The starting design was a 125-residue nanobody, modelled with all three CDR loops against its target, a murein L,D-transpeptidase catalytic domain family protein from Sphingobacterium.

Target: MALNTALSSQEELKTTDQQTTSTHRINVERQHTEVDSLYDEMNLGKVLKYEAFRQAMEGRKELPIHNKDIMTVIDFSLASTEKRLVVLDLAHKKVLFNTLVAHGKNSGENYAVNFSNQRESLKSSLGFFTTENTYNGENGYSLVLNGLEEGINDNAKARYVVMHGADYCSTGTIASLGRLGKSYGCPAVPREFAGPIINTIKDGTLLFIYADNSEYLAKTRLIHQPNILMAQFQKRQSAFDHEG

Starting design: EVQLVESGGGVVQPGGSLRLSCAASGFTVSRALMYWYRQAAGIERELIASIYPWGVTRYVDSVKGRFTISRDNSENTMYLQMNSLRAEDTGLYYCAKGRVPDGLDDFDAPDAKYWGQGTLVTVSS

Predicted structure:
């Protein structure tokens, strides 16, 4: 409970002084959003970074997604050795899957740090996608992805960026290489999870690919920064407009 | 092991039609991203049509409405139906297999080598 630390401090204050200002307690309790409540209720702190979830929920609110109950988040701020893909059932408040996912070979080694919308870059893309139909391809059962952010990921379908299973996305590969294998930009998942995940998220659900990436945050129109960062963002836009 | 063999080229009058075939072996055409390219004398190869495994097709503007890419899964063959042919359609036509999204099979060797030998189309009055 967020106030448990304050309550624990308050228990210590019970022995010395309980009349610490109510203003201080109000400042500690500041606005607790519906996003905050859902994050706590679903116990997501064990599987998903708060900022990744907050950004996903913010875009979800803005996008005309047919099925908003299922949401997939990939956190590329984490190493490939971590379970950085999470599938959420927001209607029933359950984590359906939490597993490994590989990134594009030119995005980085153990960490994806470079991203692109360009054809043949062999890099992953960031941001919001919707899922579409499935097909059987050379990598097996696969899921078509459609990027929703112009200039950021809207070339994904044309670039043949799809979700599929891969043998190099496994704990065995991690044991051998110290990292996962890499795709040509596709989010590749462990082969045993590909069927179940794809069947759960296909046909018009939201997929968000997160990274701690200031370039993406400067370009996207779907995510609004908290107070201080929005002020800095507005200053950068003003400076850019005058410089160019 | 991957092989592509084009056929069906020939000499045709303006306004005529031809159907090109791309017989494939070593992989399944319906599971792959497939392309048609053409090359006029002294010019770089030009991508003119593609078909994704899920059936969506794309064309360059100069052939849109006149050319149709298709495939026959039972024959493991891709086709290019060319109608209303023009003199500027003259050239060597190649089929090509696209990159596997994940690269498992394509990159034991330098650069993709998944092209046919080409079939010549001449549109001549």

All structures and binding effects here were computed, not measured. Numbering is sequential along each chain, and substitutions always refer to the binder.

In CDR1, Arg31 hydrogen-bonded to the backbone of target Gly137 and Glu138. CDR2 set Trp54 against a hydrophobic patch formed by target Tyr135, Val144, Tyr160 and Val162. In CDR3, Lys97 made a salt bridge with target Glu138. This design was the first baseline, the best so far against which a variant was compared.

With Trp54→Met/Asp102→Asn/Leu104→His, the binder was predicted to grip far more loosely than the baseline. No reliable pose emerged, but replacing the broad CDR2 tryptophan with a thin, flexible chain plausibly left the hydrophobic patch poorly covered. The CDR3 changes may also have mattered: Asp102 had hydrogen-bonded to target Tyr168, which Leu104 only grazed.

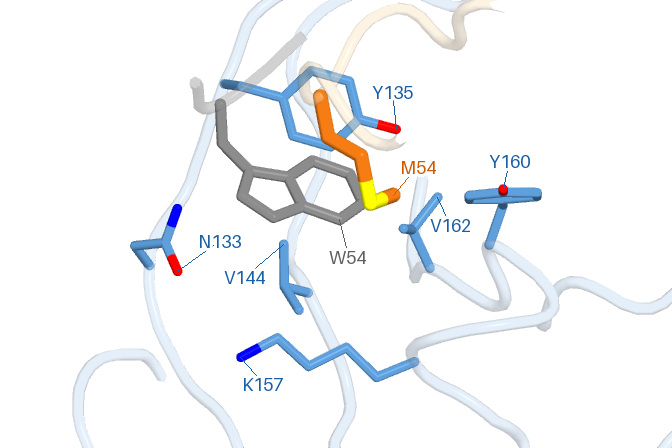
Trp54→Met by target Tyr135, Val144, Tyr160 and Val162, with the old side chain gray, the new one orange and target residues blue. Each close-up shows one of several predicted models, with close polar atoms joined by dashes; only those that persist from model to model count as bonds in the text.

Carrying Arg31→Asp/Val100→Ile/Phe107→Leu, the binder was expected to bind far worse than the baseline, and it could not be placed with confidence. Arg31 and CDR3's Val100 had both met target Glu138, while Phe107 had no lasting contact. An aspartate so near that glutamate may have been repelled.

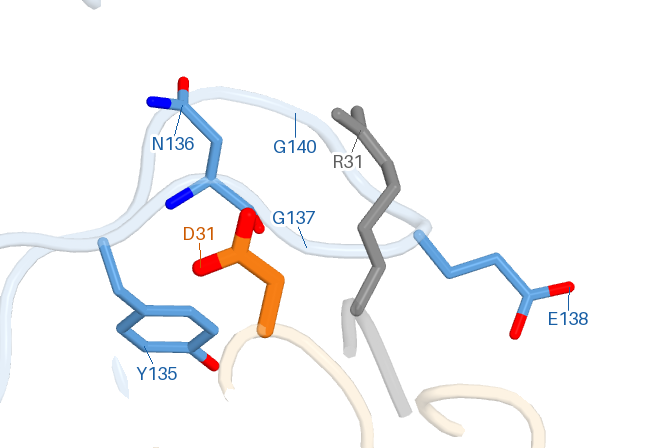
Arg31→Asp beside target Asn136, Gly137 and Glu138.

For Phe27→Leu/Ser30→Gly/Pro101→Ala, predicted affinity improved, making this the new baseline. The two CDR1 positions had little contact with the target before or after. In CDR3, alanine kept proline's packing against target Tyr160 but not against Asn139. These contacts did not explain the gain.

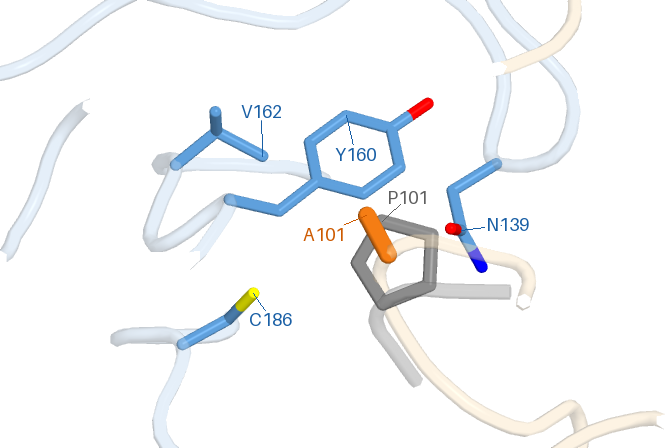
Pro101→Ala near target Asn139 and Tyr160.

After Ala101→Trp/Leu104→Tyr/Asp106→Met, all in CDR3, computed binding fell sharply. The new rings found partners, Trp101 on target Tyr160 and Val162, and Tyr104 on target Glu120, Leu122 and Tyr184. But the binder shifted, separating its Leu33 from target Tyr160 and its Tyr52 from target Ala158, and Asp106's salt bridge to target Arg179 was gone. The added bulk seemingly displaced more than it contributed.

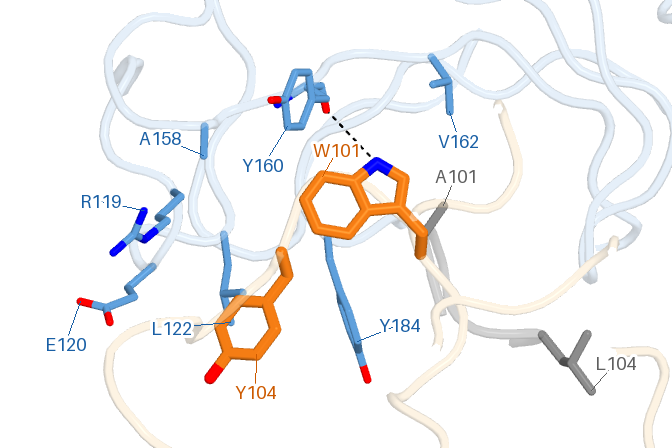
Ala101→Trp/Leu104→Tyr among target Glu120, Leu122, Tyr160, Val162 and Tyr184.

Benchmarked against the baseline, Ala32→Gln/Arg99→His/Asp106→Thr ranked far lower for predicted binding and gave no dependable pose. In the baseline's CDR3, Arg99 had formed a salt bridge with target Glu120, and Asp106 another with target Arg179. Mostly neutral histidine and uncharged threonine would be poor replacements, and glutamine in CDR1 may have crowded target Glu138.

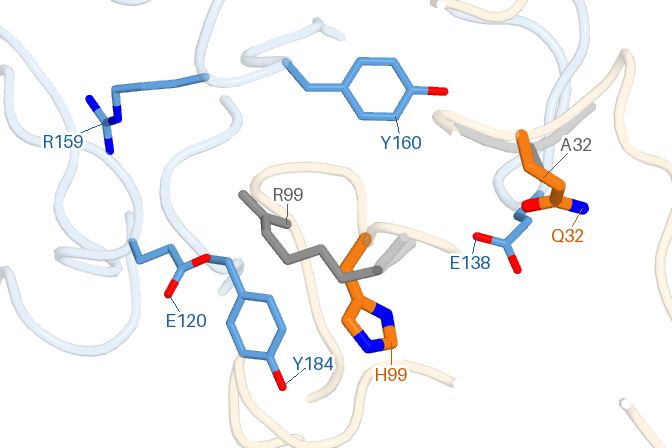
Ala32→Gln/Arg99→His with target Glu120, Glu138, Arg159 and Tyr184.

Once Leu33→Asn/Tyr52→Phe/Lys97→Asn was made, the modelled grip was far weaker than the baseline's, and the pose was uncertain. Each CDR gave up something: a hydrophobic partner for target Tyr160, a hydroxyl bonded to the backbone of target Ala158, and a positive charge facing target Glu138. Any of these could have driven the loss.

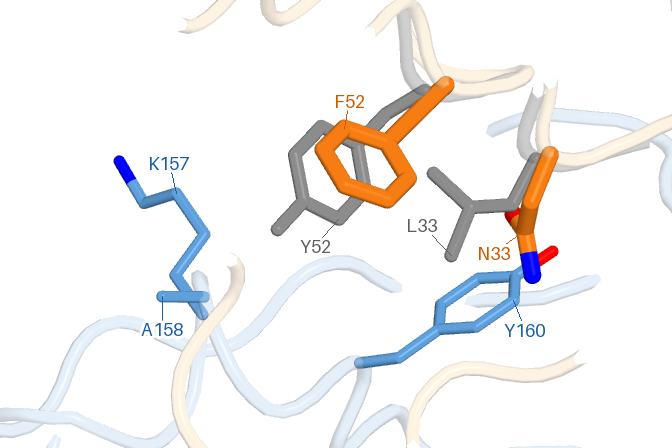
Leu33→Asn/Tyr52→Phe laid onto the earlier pose, by target Ala158 and Tyr160.

With Leu104→Phe/Asp108→Arg/Pro110→Arg in CDR3, the binder was predicted to bind worse than the baseline. Asp108's backbone had hydrogen-bonded to target Lys105, and Pro110 had rested on target Tyr184. Neither arginine found a stable partner, and Phe104 merely brushed that tyrosine, suggesting a less well anchored loop.

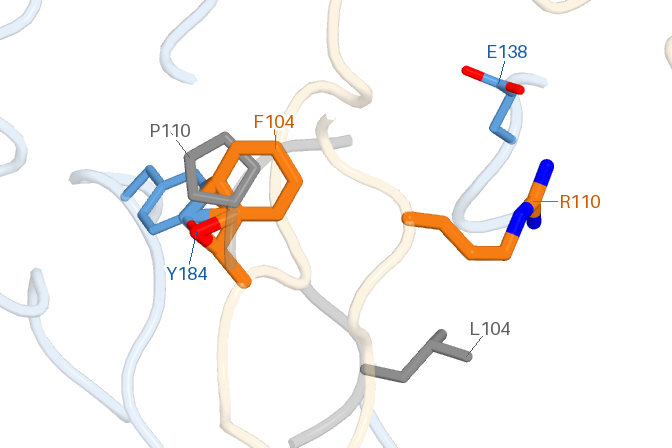
Leu104→Phe/Pro110→Arg near target Glu138 and Tyr184, with the old binder laid onto the new pose.

For Arg58→Met/Asp105→Tyr/Asp108→Met, computed affinity dropped far below the baseline. Arg58 in CDR2 and Asp105 in CDR3 had been marginal contacts, and their replacements added nothing. Position 108 again lost its backbone bond to target Lys105, though that hardly accounted for so large a fall.

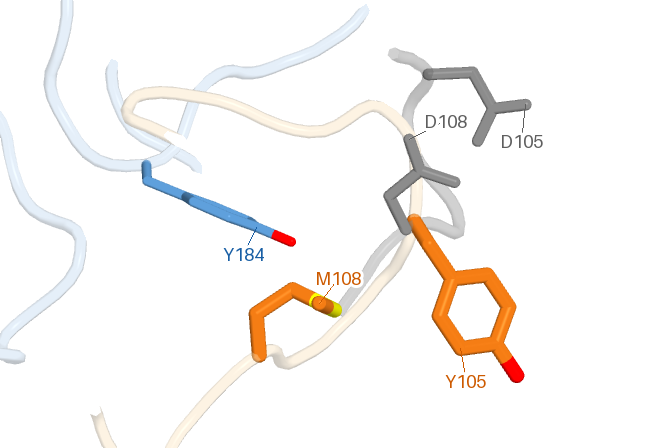
Asp105→Tyr/Asp108→Met and target Tyr184, with the old binder laid onto the new pose.

Predicted binding after Arg58→Phe/Asp106→Arg/Asp108→Asn was greatly reduced. The pose moved, and none of the new residues held on to the target. Asp106 had engaged target Lys105, Arg179 and the backbone of Lys182, so reversing its charge probably clashed with that basic neighborhood.

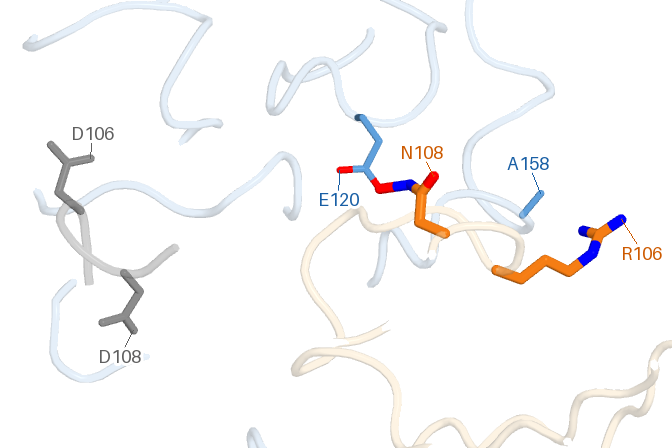
Asp106→Arg/Asp108→Asn and target Glu120 and Ala158, with the old binder laid onto the new pose.

Set against the baseline, Leu104→Phe alone ranked higher for predicted binding and was carried forward. Where leucine had skimmed target Tyr168, the larger, flat ring packed against target Glu138 and Asn139, and binder Asp106 gained contact with target Leu177 and Gly181. This suggested that the accompanying arginines had caused the earlier loss in the design containing Phe104.

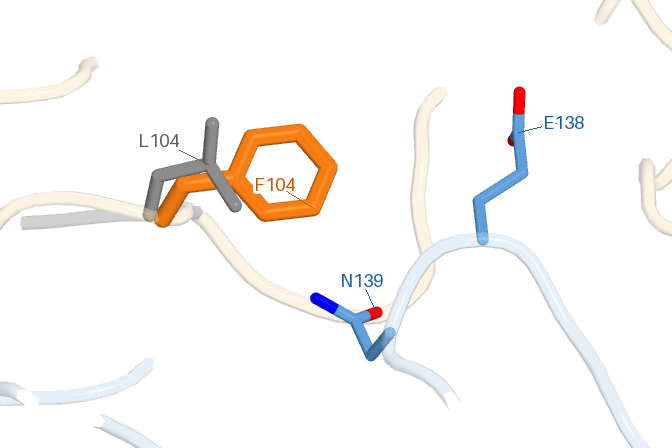
Leu104→Phe beside target Glu138 and Asn139.

With Gly98→Pro/Ala101→Pro/Ala112→Leu, the binder was expected to grip more tightly, and this became the baseline. In a shifted pose, Leu112 reached target Leu122 and Tyr184, which alanine had not. Position 101, proline once more, moved from target Tyr160 to Ser183 and Tyr184. Pro98 made no lasting contact but may have stiffened CDR3. Binder Gly103 gained a backbone hydrogen bond with target Lys182, and framework Leu47 met target Arg119, while binder Arg99 lost its salt bridge and Asp102 lost hydrogen bonds. No single substitution could be credited.

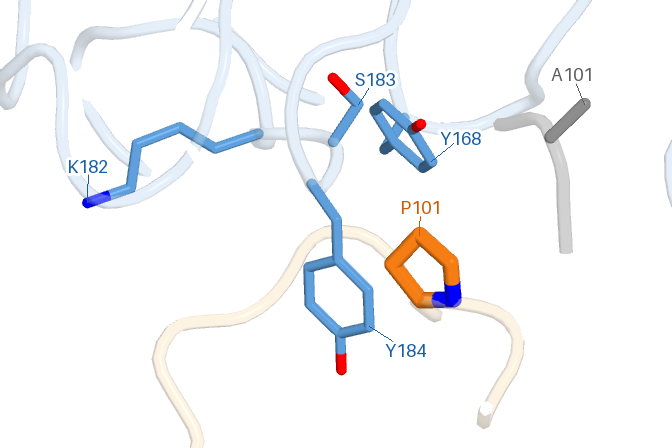
Ala101→Pro by target Ser183 and Tyr184, with the old binder laid onto the new pose.

Carrying Arg31→Lys/Arg58→Lys/Gly103→Lys, the binder was computed to bind worse than this baseline. Lys31 preserved arginine's contacts, but Lys58 largely let go of target Ala158, and position 103 lost its bond to target Lys182. Glycine may have allowed a backbone shape that lysine disfavored.

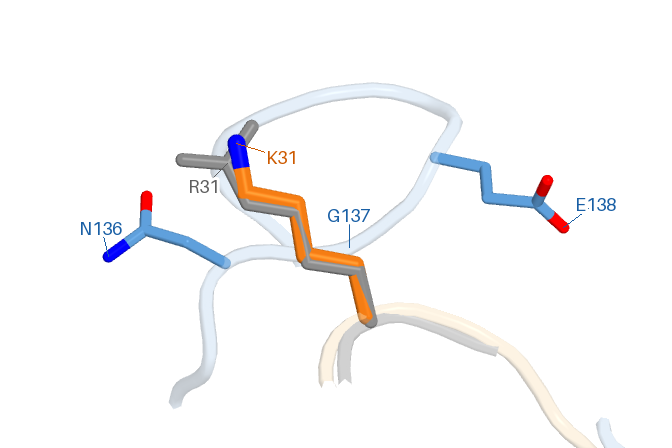
Arg31→Lys beside target Asn136, Gly137 and Glu138.

For Ala32→Glu/Lys97→Arg/Asp105→Tyr, predicted affinity diminished steeply, with no trustworthy pose. Ala32 had sat against target Glu138, so glutamate there probably put like charges together. Arginine kept Lys97's charge but perhaps not its salt-bridge geometry, while Asp105 had only grazed target Lys105.

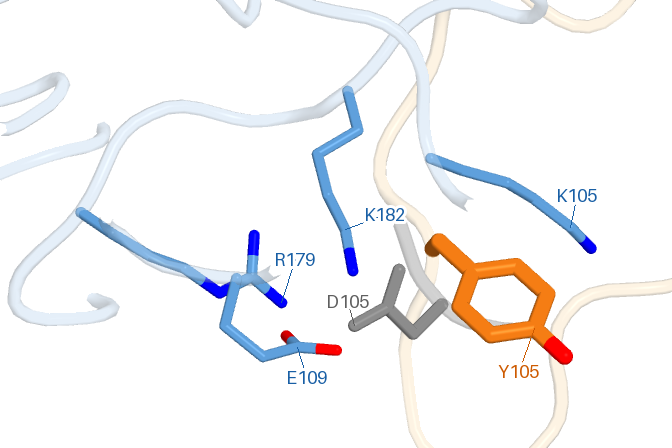
Asp105→Tyr with target Lys105, Glu109, Arg179 and Lys182.

After Leu33→Thr/Arg58→Lys/Leu112→Arg, modelled binding was far weaker, and the binder sat differently. Leu33's packing on target Tyr160 vanished, as did Leu112's on target Leu122 and Tyr184 and Arg58's on target Ala158. Polar or charged side chains likely suited the leucines' hydrophobic sites poorly.

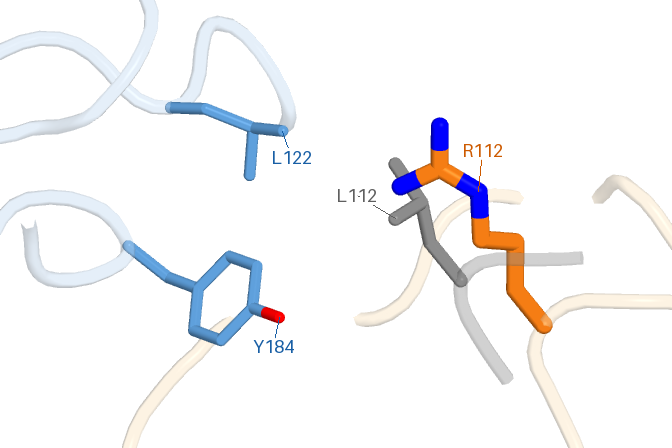
Leu112→Arg near target Leu122 and Tyr184.

The best design overall carried Phe27→Leu/Ser30→Gly/Gly98→Pro/Leu104→Phe/Ala112→Leu, with position 101 back at its original proline. It ranked far above the start for predicted binding, with a confidently modelled interface.

Final design: EVQLVESGGGVVQPGGSLRLSCAASGLTVGRALMYWYRQAAGIERELIASIYPWGVTRYVDSVKGRFTISRDNSENTMYLQMNSLRAEDTGLYYCAKPRVPDGFDDFDAPDLKYWGQGTLVTVSS

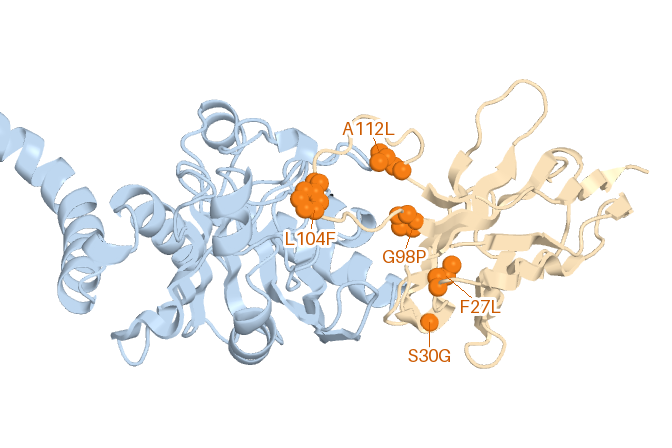
The final complex, with the target pale blue, the binder pale orange and side chains that differ from the start as orange spheres.

The predictions favored a binder that covered two hydrophobic areas: Leu33, Tyr52, Pro53 and Trp54 around target Tyr160, and Pro101 and Leu112 around target Tyr184. Target Glu138 was best served by a positive Lys97, a small Ala32, a nonpolar Val100 and the backbone of binder residue 31. CDR3 did best with glycine at 103 and phenylalanine at 104, the only substitution tested alone, whose ring ended up on target Leu177. Binder Tyr37 and Lys113 supplied polar partners for target Glu120.

The cautions are less certain, since they came from grouped substitutions. The predictions argued against acidic residues near target Glu138, smaller or more polar side chains on the hydrophobic areas, great bulk at binder position 101, and removing the CDR3 aspartates.